# Editing a nanobody against ComEA

The target was competence protein ComEA from *Pelagibaculum spongiae*.

Target sequence: MATAESSTKSTLAQTAVQAESVIDINQASAEQIADALKGVGLSKAQAIVAYREVHGPFVKAEELIKVKGIGQSTVAKNIQRIQINLQ

Starting nanobody (numbered sequentially, like the target): EVQLVESGGGLVQPGGSLRLSCTTSTSIFRFFAMGWYRQAPGKQRELVASIFDDGLTFYADSMKGRFTISRDNARNTVFLEMNNLTTEDTAVYYCNAFRRVGPYRYYEYWGQGTQVTVSS

In silico complex, binder last:
């Protein structure tokens, strides 16, 4: 009986992990950005946050290539993980 | 107001090529980032390629190597050269013009779209 609950929980967690995660690039913390975007460590994620604080919220995902240390290939492989919500 | 007119769409066989054009009459074209987006039936609009006002380009991963974006500021025109087309490239392709003018101010304009159909 206890193993069935464990198996169900593990299966649901694995299914959720397999789905493409999306983050709101304008609301996410540097830690959340680093966790969600491939090839983006904490240092680069902090640069993203600093950029949006100075230049305002991102409107298009490709604007991320203007952040120091973030190049076209990094943005391109993450484009489906980036959500932009303007408030 | 900026108006964008796409052309060059049509029917093509798999493996074929097309060249899309998007022309505007605005004298301030050189200040805009230009882009091509596409929307297949039942799917969300997705970025294909962008070219910034300084000439820097961006491509979605699935288009890299097959598609080329370019601009001619003298003719107020952006182009998308599409090679090695597959049926999965079938969509309406939209021209987009985008210009950020401040931290919270931007202008964005869309064309009406041009149909690209890849079918054997």
């Amino acid at each position: 009986m206890a193993t069935a609950e464990s198996s169900t929980k593990s299966t649901l967690a694995q299914t959720a992990v397999q789905a493409e995660s999306v983050i709101d690039i304008n609301q996410a913390s540097a830690e959340q950005i680093a966790d969600a975007l491939k090839g983006v460590g904490l240092s680069k994620a902090q640069a993203i946050v600093a950029y949006r604080e100075v230049h305002g919220p991102f409107v298009k995902a490709e604007e991320l290539i203007k952040v120091k240390g973030i190049g076209q290939s990094t943005v391109a492989k993450n484009i489906q993980r980036i959500q932009i919500n303007l408030q | 107001e900026v108006q964008l007119v796409e052309s060059g769409g049509g029917l093509v066989q798999p493996g074929g090529s097309l060249r899309l054009s998007c022309t505007t009459s605005t004298s301030i074209f050189r200040f805009f980032a230009m882009g091509w987006y596409r929307q297949a039936p039942g799917k969300q609009r997705e970025l294909v390629a962008s070219i910034f006002d300084d000439g820097l380009t961006f491509y979605a991963d699935s288009m890299k190597g097959r598609f080329t974006i370019s601009r001619d500021n003298a003719r107020n025109t952006v182009f998308l050269e599409m090679n090695n087309l597959t049926t999965e490239d079938t969509a309406v392709y939209y021209c987009n013009a985008f210009r950020r003018v401040g931290p919270y101010r931007y202008y964005e304009y869309w064309g009406q779209g041009t149909q690209v159909t890849v079918s054997s």

All structures and binding effects described here were predicted by computer rather than measured.

## Design 1

The first edits were Arg105 to Ser and Tyr107 to Glu in the nanobody's CDR3 loop, where neither residue steadily touched the target. The result was a better predicted binder and became the working design. The new residues made no steady contact either, so contacts did not explain the gain.

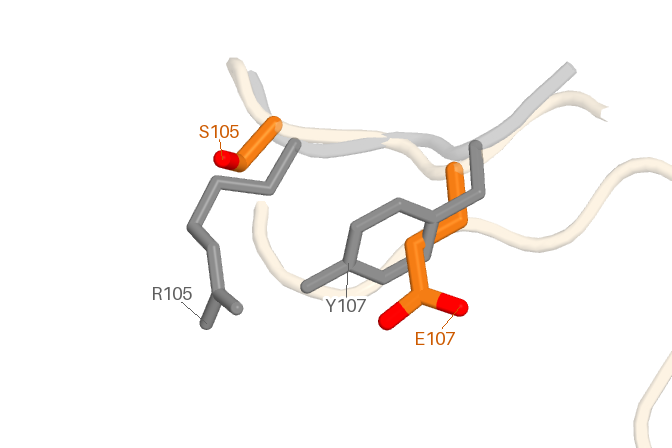
Arg105 to Ser and Tyr107 to Glu, with old side chains gray, new ones orange and no target residues (otherwise blue) close enough to draw. Each close-up shows one of several predicted models, with close polar atoms joined by dashes; some don't hold up in repeat predictions, and the text doesn't count them.

## Design 2

Phe58 to His was paired with Pro103 to Val. Phe58, in CDR2, lay against target Glu62, Ile65, Gln72, Val75, Ala76 and Ile79, while Pro103, in CDR3, grazed target residues 55–57. Predicted affinity was far lower than the working design's. His58 hydrogen-bonded to target Gln72 but lost both isoleucines, and Val103 remained peripheral. A polar ring probably suited this largely hydrophobic patch poorly.

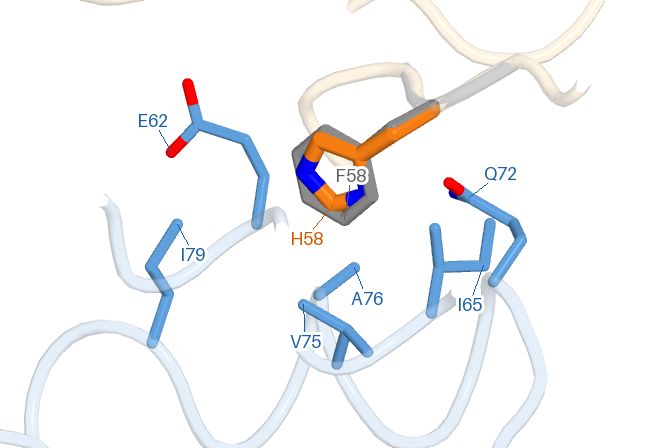
Phe58 to His, with target Ile65, Gln72 and Ile79.

## Design 3

Phe58 to Arg was combined with Phe98 to Gln. The first ring covered the hydrophobic patch; the second, in CDR3, rested on target Val59, Lys60 and Glu63. This design scored far below the working design. It could not be placed reliably on the target, perhaps because both aromatic surfaces had given way to flexible polar chains.

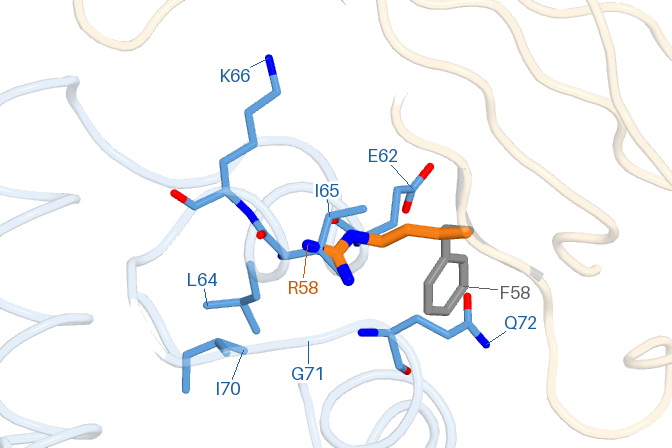
Phe58 to Arg, overlaid on the earlier pose beside target Glu62, Ile65 and Gln72.

## Design 4

Leu56 to Ile changed a CDR2 residue touching target Ile65, and Pro103 to Arg changed one at the interface's edge. Predicted affinity was higher, and both edits entered the working design. Ile56 only brushed the target, but Arg103 lay against target Gly56 and hydrogen-bonded to the backbone of target Glu53 and Val54. Arginine's reach toward these helix-end carbonyls plausibly helped, although neither edit was tested alone.

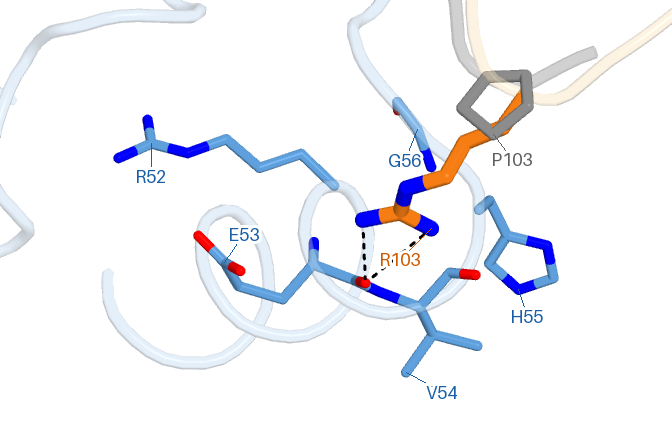
Pro103 to Arg, with target Glu53, Val54 and Gly56.

## Design 5

The next edits, both in CDR2, were Phe52 to Asp and Asp53 to Leu. Phe52 packed against target Glu62, Glu63 and Lys66, and Asp53 formed a salt bridge with that lysine. The design was predicted to bind far more weakly than the working design. Neither replacement held a steady contact, and the nanobody's Asp54 also lost its bridge to target Lys66. Removing packing and charge pairing together probably loosened the loop's hold.

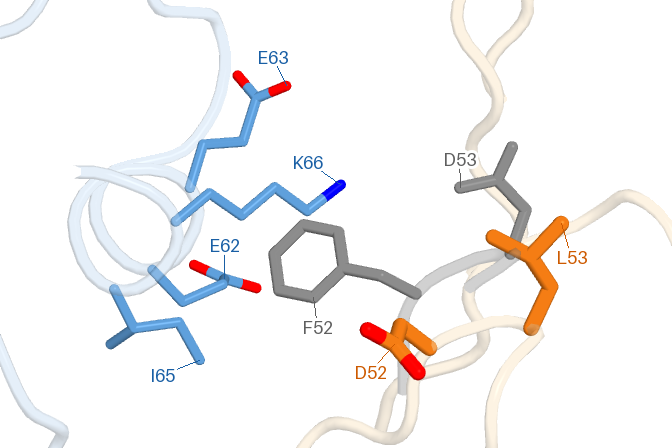
Phe52 to Asp and Asp53 to Leu, with target Glu62, Glu63 and Lys66.

## Design 6

Phe58 to Asn replaced only the ring on the hydrophobic patch. This was a much poorer predicted binder than the working design, and its position on the target was uncertain. The single edit showed how heavily the model depended on this position, presumably because a small amide could not cover the same nonpolar surface.

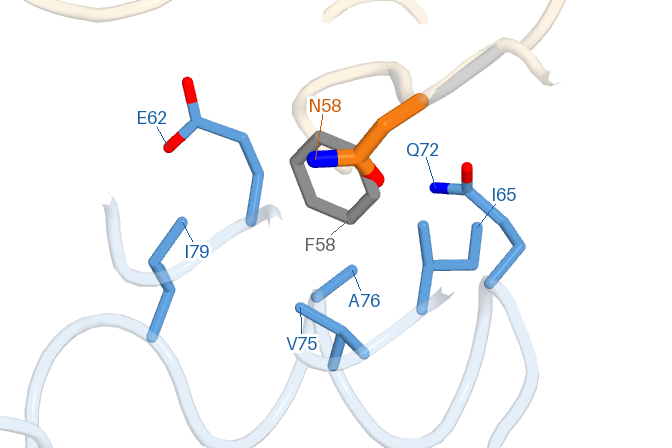
Phe58 to Asn, overlaid on the earlier pose beside target Ile65, Val75 and Ile79.

## Design 7

Ser50 to His altered a CDR2 hydrogen-bond partner of target Glu62, while Arg99 to Lys altered a CDR3 residue without steady contacts. The pair scored below the working design. His50 kept the hydrogen bond and added packing against target Lys60 and Glu62; Lys99 stayed clear. The contacts offered no obvious reason for the decline.

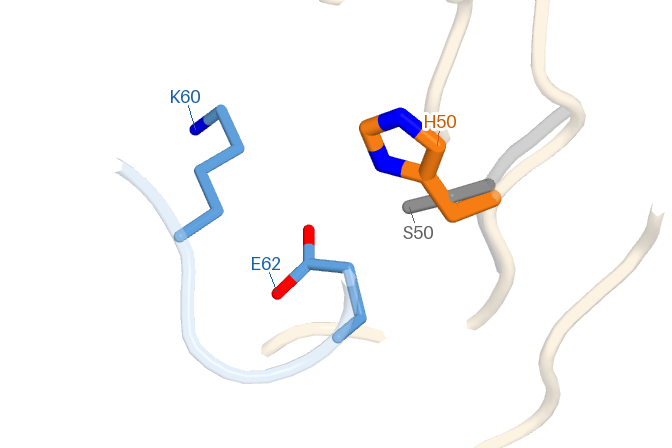
Ser50 to His, with target Lys60 and Glu62.

## Design 8

Phe98 to Tyr added a hydroxyl to the ring resting on target Val59, Lys60 and Glu63. The design was predicted to bind far more tightly and became the working design. Tyr98 preserved the packing and hydrogen-bonded to target Glu63, though the nanobody's Asp54 lost its salt bridge to target Lys66. The gain probably came from supplying a donor to a nearby carboxylate without sacrificing the ring.

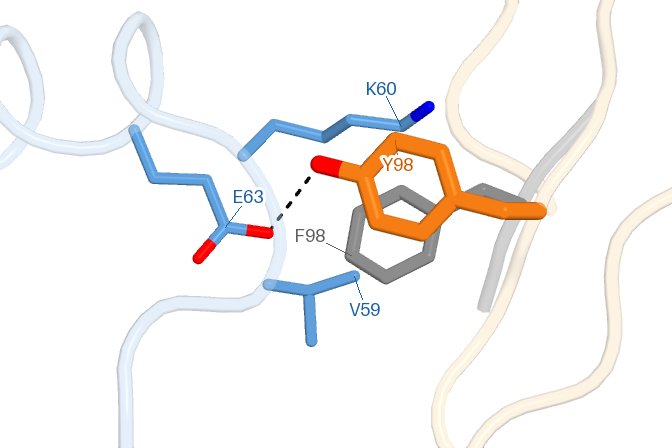
Phe98 to Tyr, with target Val59, Lys60 and Glu63.

## Design 9

Asp54 to Trp enlarged a CDR2 residue that now only skimmed target Lys66. Predicted affinity fell far below the working design's. Trp54 packed against the lysine, but the nanobody lost the Asp53 salt bridge and the contact of Phe58 with target Ile65. The bulky ring may have displaced better-placed neighbors.

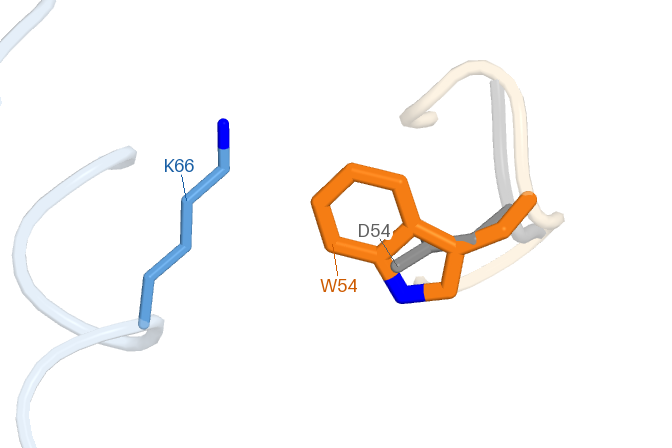
Asp54 to Trp, with target Lys66.

## Design 10

Ser50 to His returned alongside Phe58 to Thr, changing a hydrogen-bond partner of target Glu62 and the ring on the hydrophobic patch. The result scored far below the working design. His50 packed against the glutamate without hydrogen-bonding, and Thr58 reached only target Glu62 and Val75. Threonine was probably too short for the patch, though His50 may have contributed.

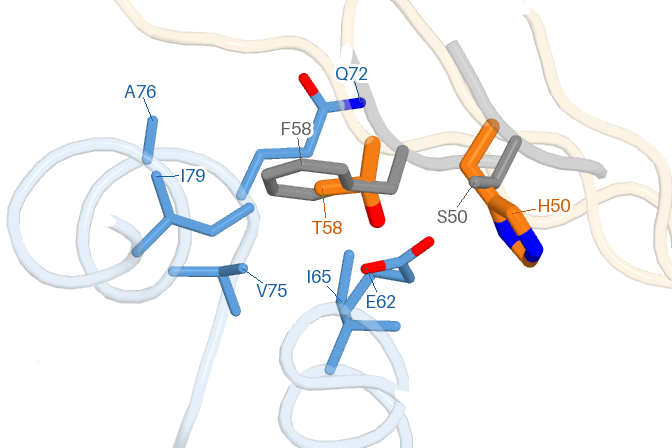
Ser50 to His and Phe58 to Thr, with target Glu62, Ile65 and Val75.

## Design 11

Phe52 to Ala trimmed the ring beside target Glu62, Glu63 and Lys66, while Arg100 to Tyr replaced a CDR3 residue hydrogen-bonded to the backbone of target Pro57. This was a far poorer predicted binder than the working design. Tyr100 kept that bond and added others to target Val59 and Glu63, but Ala52 lost contact and the Asp53 salt bridge disappeared. The losses in CDR2 may have outweighed the additions.

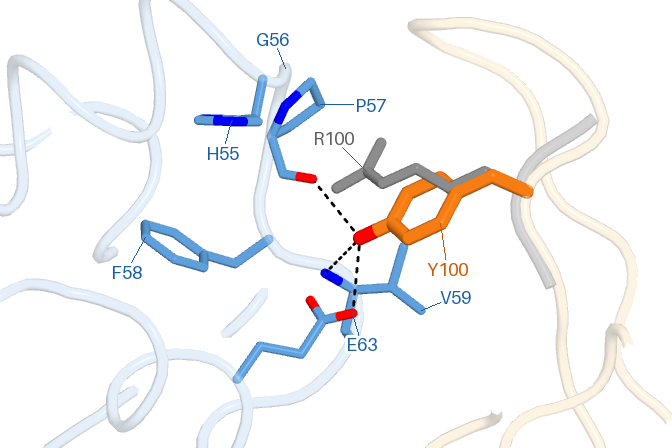
Arg100 to Tyr, with target Pro57, Val59 and Glu63.

## Design 12

Phe52 to Tyr added a hydroxyl to the same CDR2 ring, and Tyr106 to Met replaced a CDR3 ring touching target Val59 and Leu86. Predicted affinity was lower than the working design's. Tyr52 hydrogen-bonded to the backbone of target Glu63, but Tyr98 lost its hold on that residue, and Met106 missed target Leu86. Either loss could have been responsible.

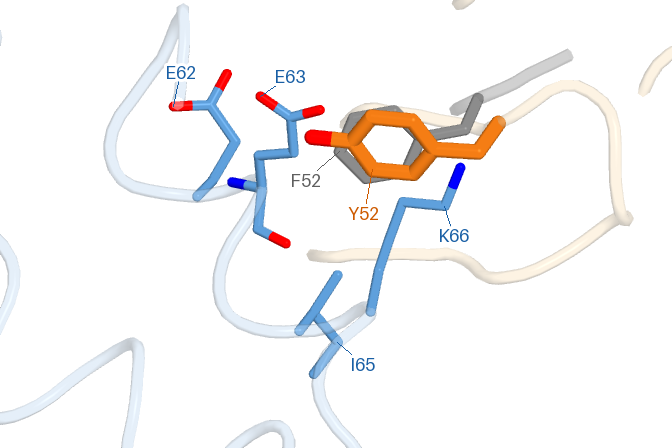
Phe52 to Tyr, with target Glu63, Ile65 and Lys66.

## Design 13

Phe58 to Tyr placed a hydroxyl on the ring covering the hydrophobic patch. The design scored about level with the working design, which was retained. Tyr58 touched the same target residues, suggesting that the six-membered ring did the work and the hydroxyl was merely tolerated.

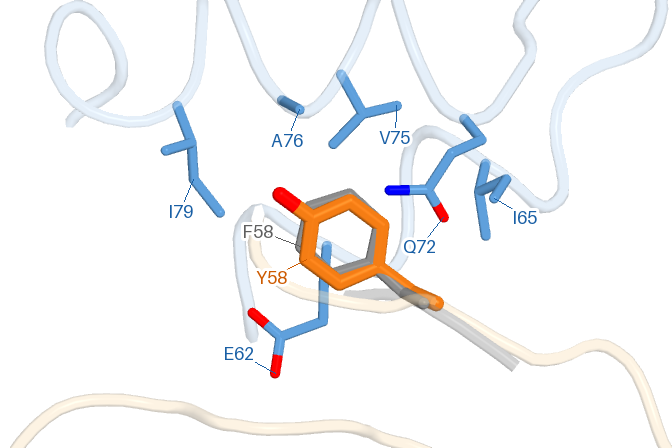
Phe58 to Tyr, with target Ile65, Val75 and Ile79.

## Design 14

Phe58 to Ile and Tyr106 to Gly removed the rings on the hydrophobic patch and on target Val59 and Leu86, respectively. The design was predicted to bind much more weakly than the working design. Ile58 missed target Val75, Ala76 and Ile79, Gly106 scarcely reached the target, and Ser50 and Tyr98 lost their hydrogen bonds. Hydrophobicity alone seemed insufficient at position 58, although the glycine confounded that reading.

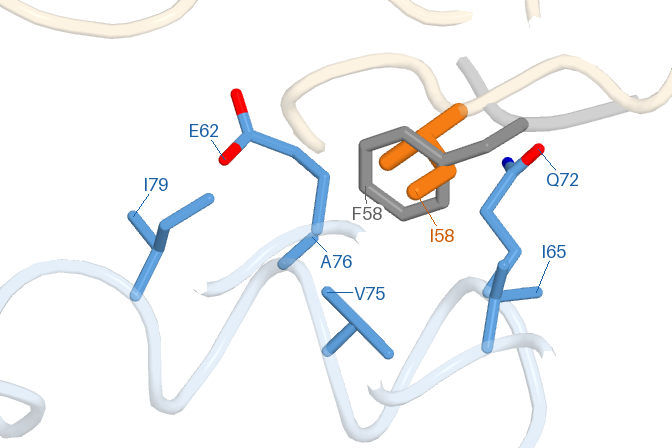
Phe58 to Ile, with target Ile65, Val75 and Ile79.

## Design 15

Tyr59 to Arg changed a CDR2 residue whose backbone hydrogen-bonded to target Gln72. Predicted affinity was essentially unchanged, and the working design kept its tyrosine. Arg59 made the same bond, as expected for a contact that did not involve the side chain.

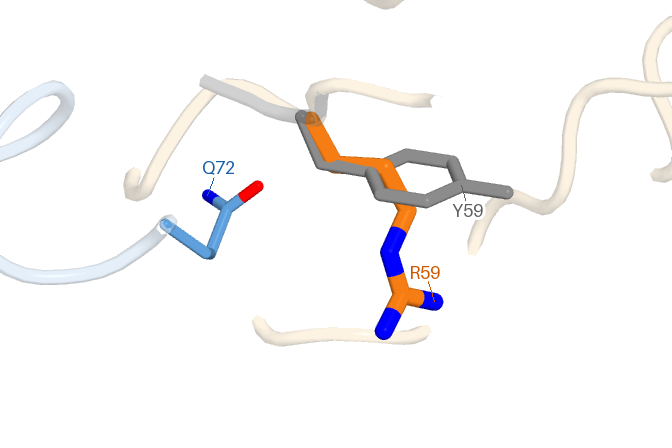
Tyr59 to Arg, with target Gln72.

## Design 16

Tyr59 to Gln, at that backbone contact, accompanied Tyr98 to Arg, at the ring bonded to target Glu63. The pair scored below the working design. Gln59 preserved the backbone bond. Arg98 formed a salt bridge with target Glu62 but left target Val59 and Glu63, making it the likelier cause.

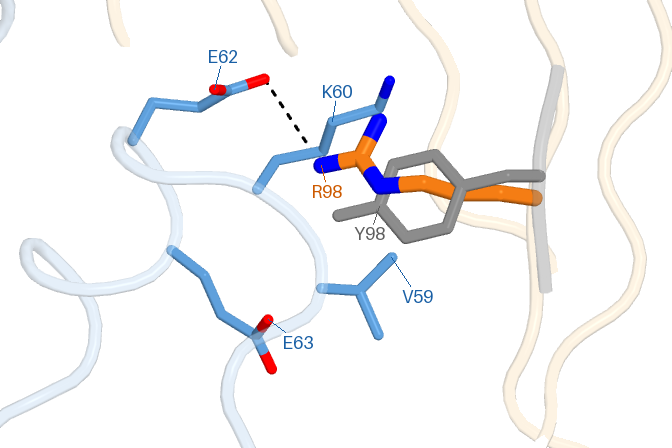
Tyr98 to Arg, with target Val59, Lys60, Glu62 and Glu63.

## Design 17

Ile56 to Glu changed a residue lightly touching target Ile65, and Phe58 to Tyr revisited the hydrophobic patch. This was a poorer predicted binder than the working design. Glu56 and Asp54 formed salt bridges to target Lys66 while Asp53 lost its own, and Tyr58 missed target Ile79. Because Tyr58 alone had been neutral, Glu56 was the likelier culprit, perhaps by crowding acids around one lysine.

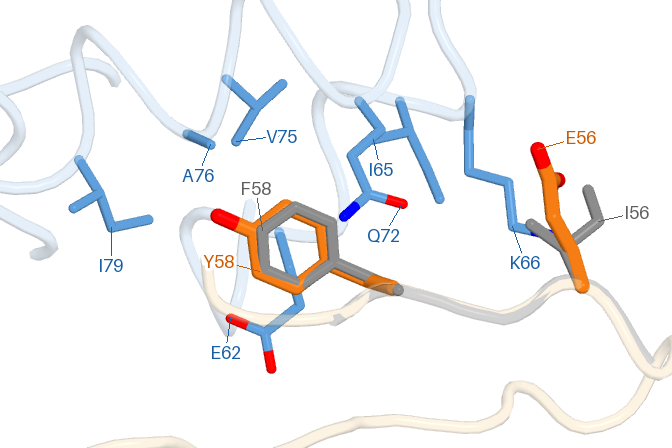
Ile56 to Glu and Phe58 to Tyr, with target Ile65, Lys66 and Ile79.

## Design 18

Tyr59 to Pro altered the residue whose backbone bonded to target Gln72. Predicted affinity was far lower than the working design's. Pro59 touched the glutamine without hydrogen-bonding, and the Asp53 salt bridge was lost. Unlike arginine or glutamine, proline lacks a backbone NH and restricts the chain's shape, either of which could explain the drop.

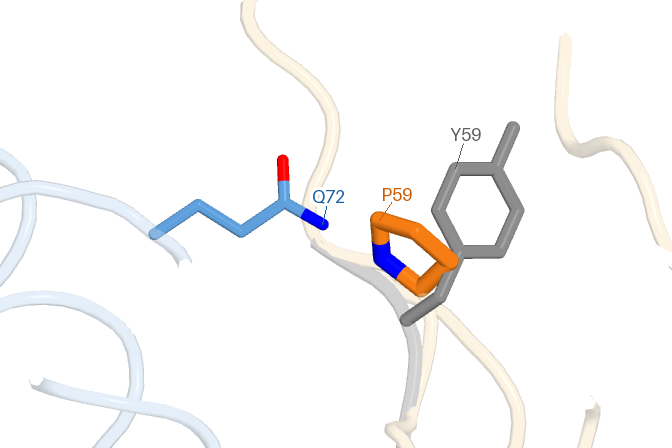
Tyr59 to Pro, with target Gln72.

## Design 19

Ser50 to Glu and Tyr98 to Val replaced the hydrogen-bond partners of target Glu62 and Glu63, respectively. The design scored far below the working design. Glu50 paired with target Lys60, which lost its bridge to the nanobody's Glu108, and sat close to the like-charged target Glu62. Val98 touched only target Lys60. Repulsion and lost ring contacts probably both contributed.

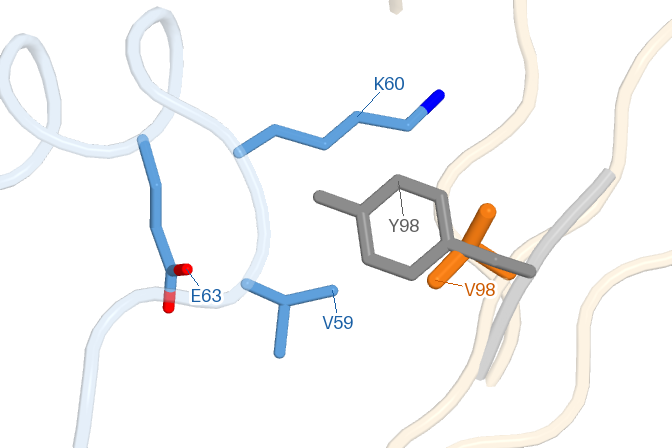
Tyr98 to Val, with target Val59, Lys60 and Glu63.

## What the target wants from a binder

Design 8 was the best overall, a far better predicted binder than the starting nanobody, with a confidently modelled interface. It carried Leu56 to Ile, Phe98 to Tyr, Pro103 to Arg, Arg105 to Ser and Tyr107 to Glu.

Final sequence: EVQLVESGGGLVQPGGSLRLSCTTSTSIFRFFAMGWYRQAPGKQRELVASIFDDGITFYADSMKGRFTISRDNARNTVFLEMNNLTTEDTAVYYCNAYRRVGRYSYEEYWGQGTQVTVSS

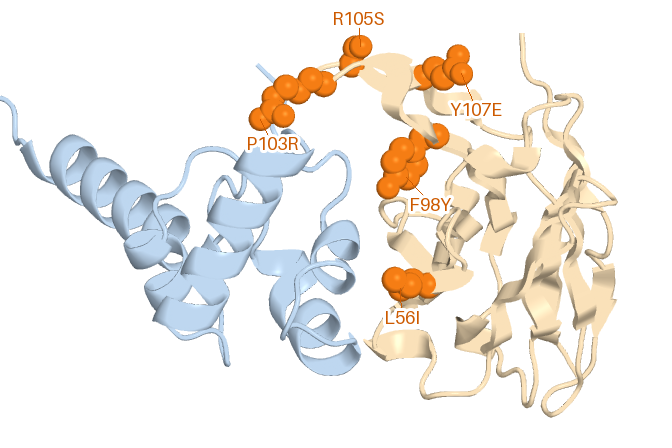
The final complex, with the target pale blue, the nanobody pale orange and the edited side chains as orange spheres.

The predictions favored aromatic rings at the core of the interface: Phe or Tyr at nanobody position 58 over the hydrophobic patch, and Tyr98 to pack on target Val59 and Lys60 while bonding to target Glu63. Paired edits gave less direct support for keeping Phe52 and Tyr106.

Around these rings, the favored design placed a small Ser50 at target Glu62, Asp53 at target Lys66, and Glu108 and framework Tyr37 at target Lys60. Arg100 and Arg103 reached the target's backbone. Position 59 appeared to need its backbone hydrogen bond more than any particular side chain.

The predictions argued against small or strongly polar residues at nanobody position 58, tryptophan at 54 and proline at 59, and more tentatively against extra acids at 50 and 56. New contacts seemed to pay off mainly when the existing aromatic packing survived.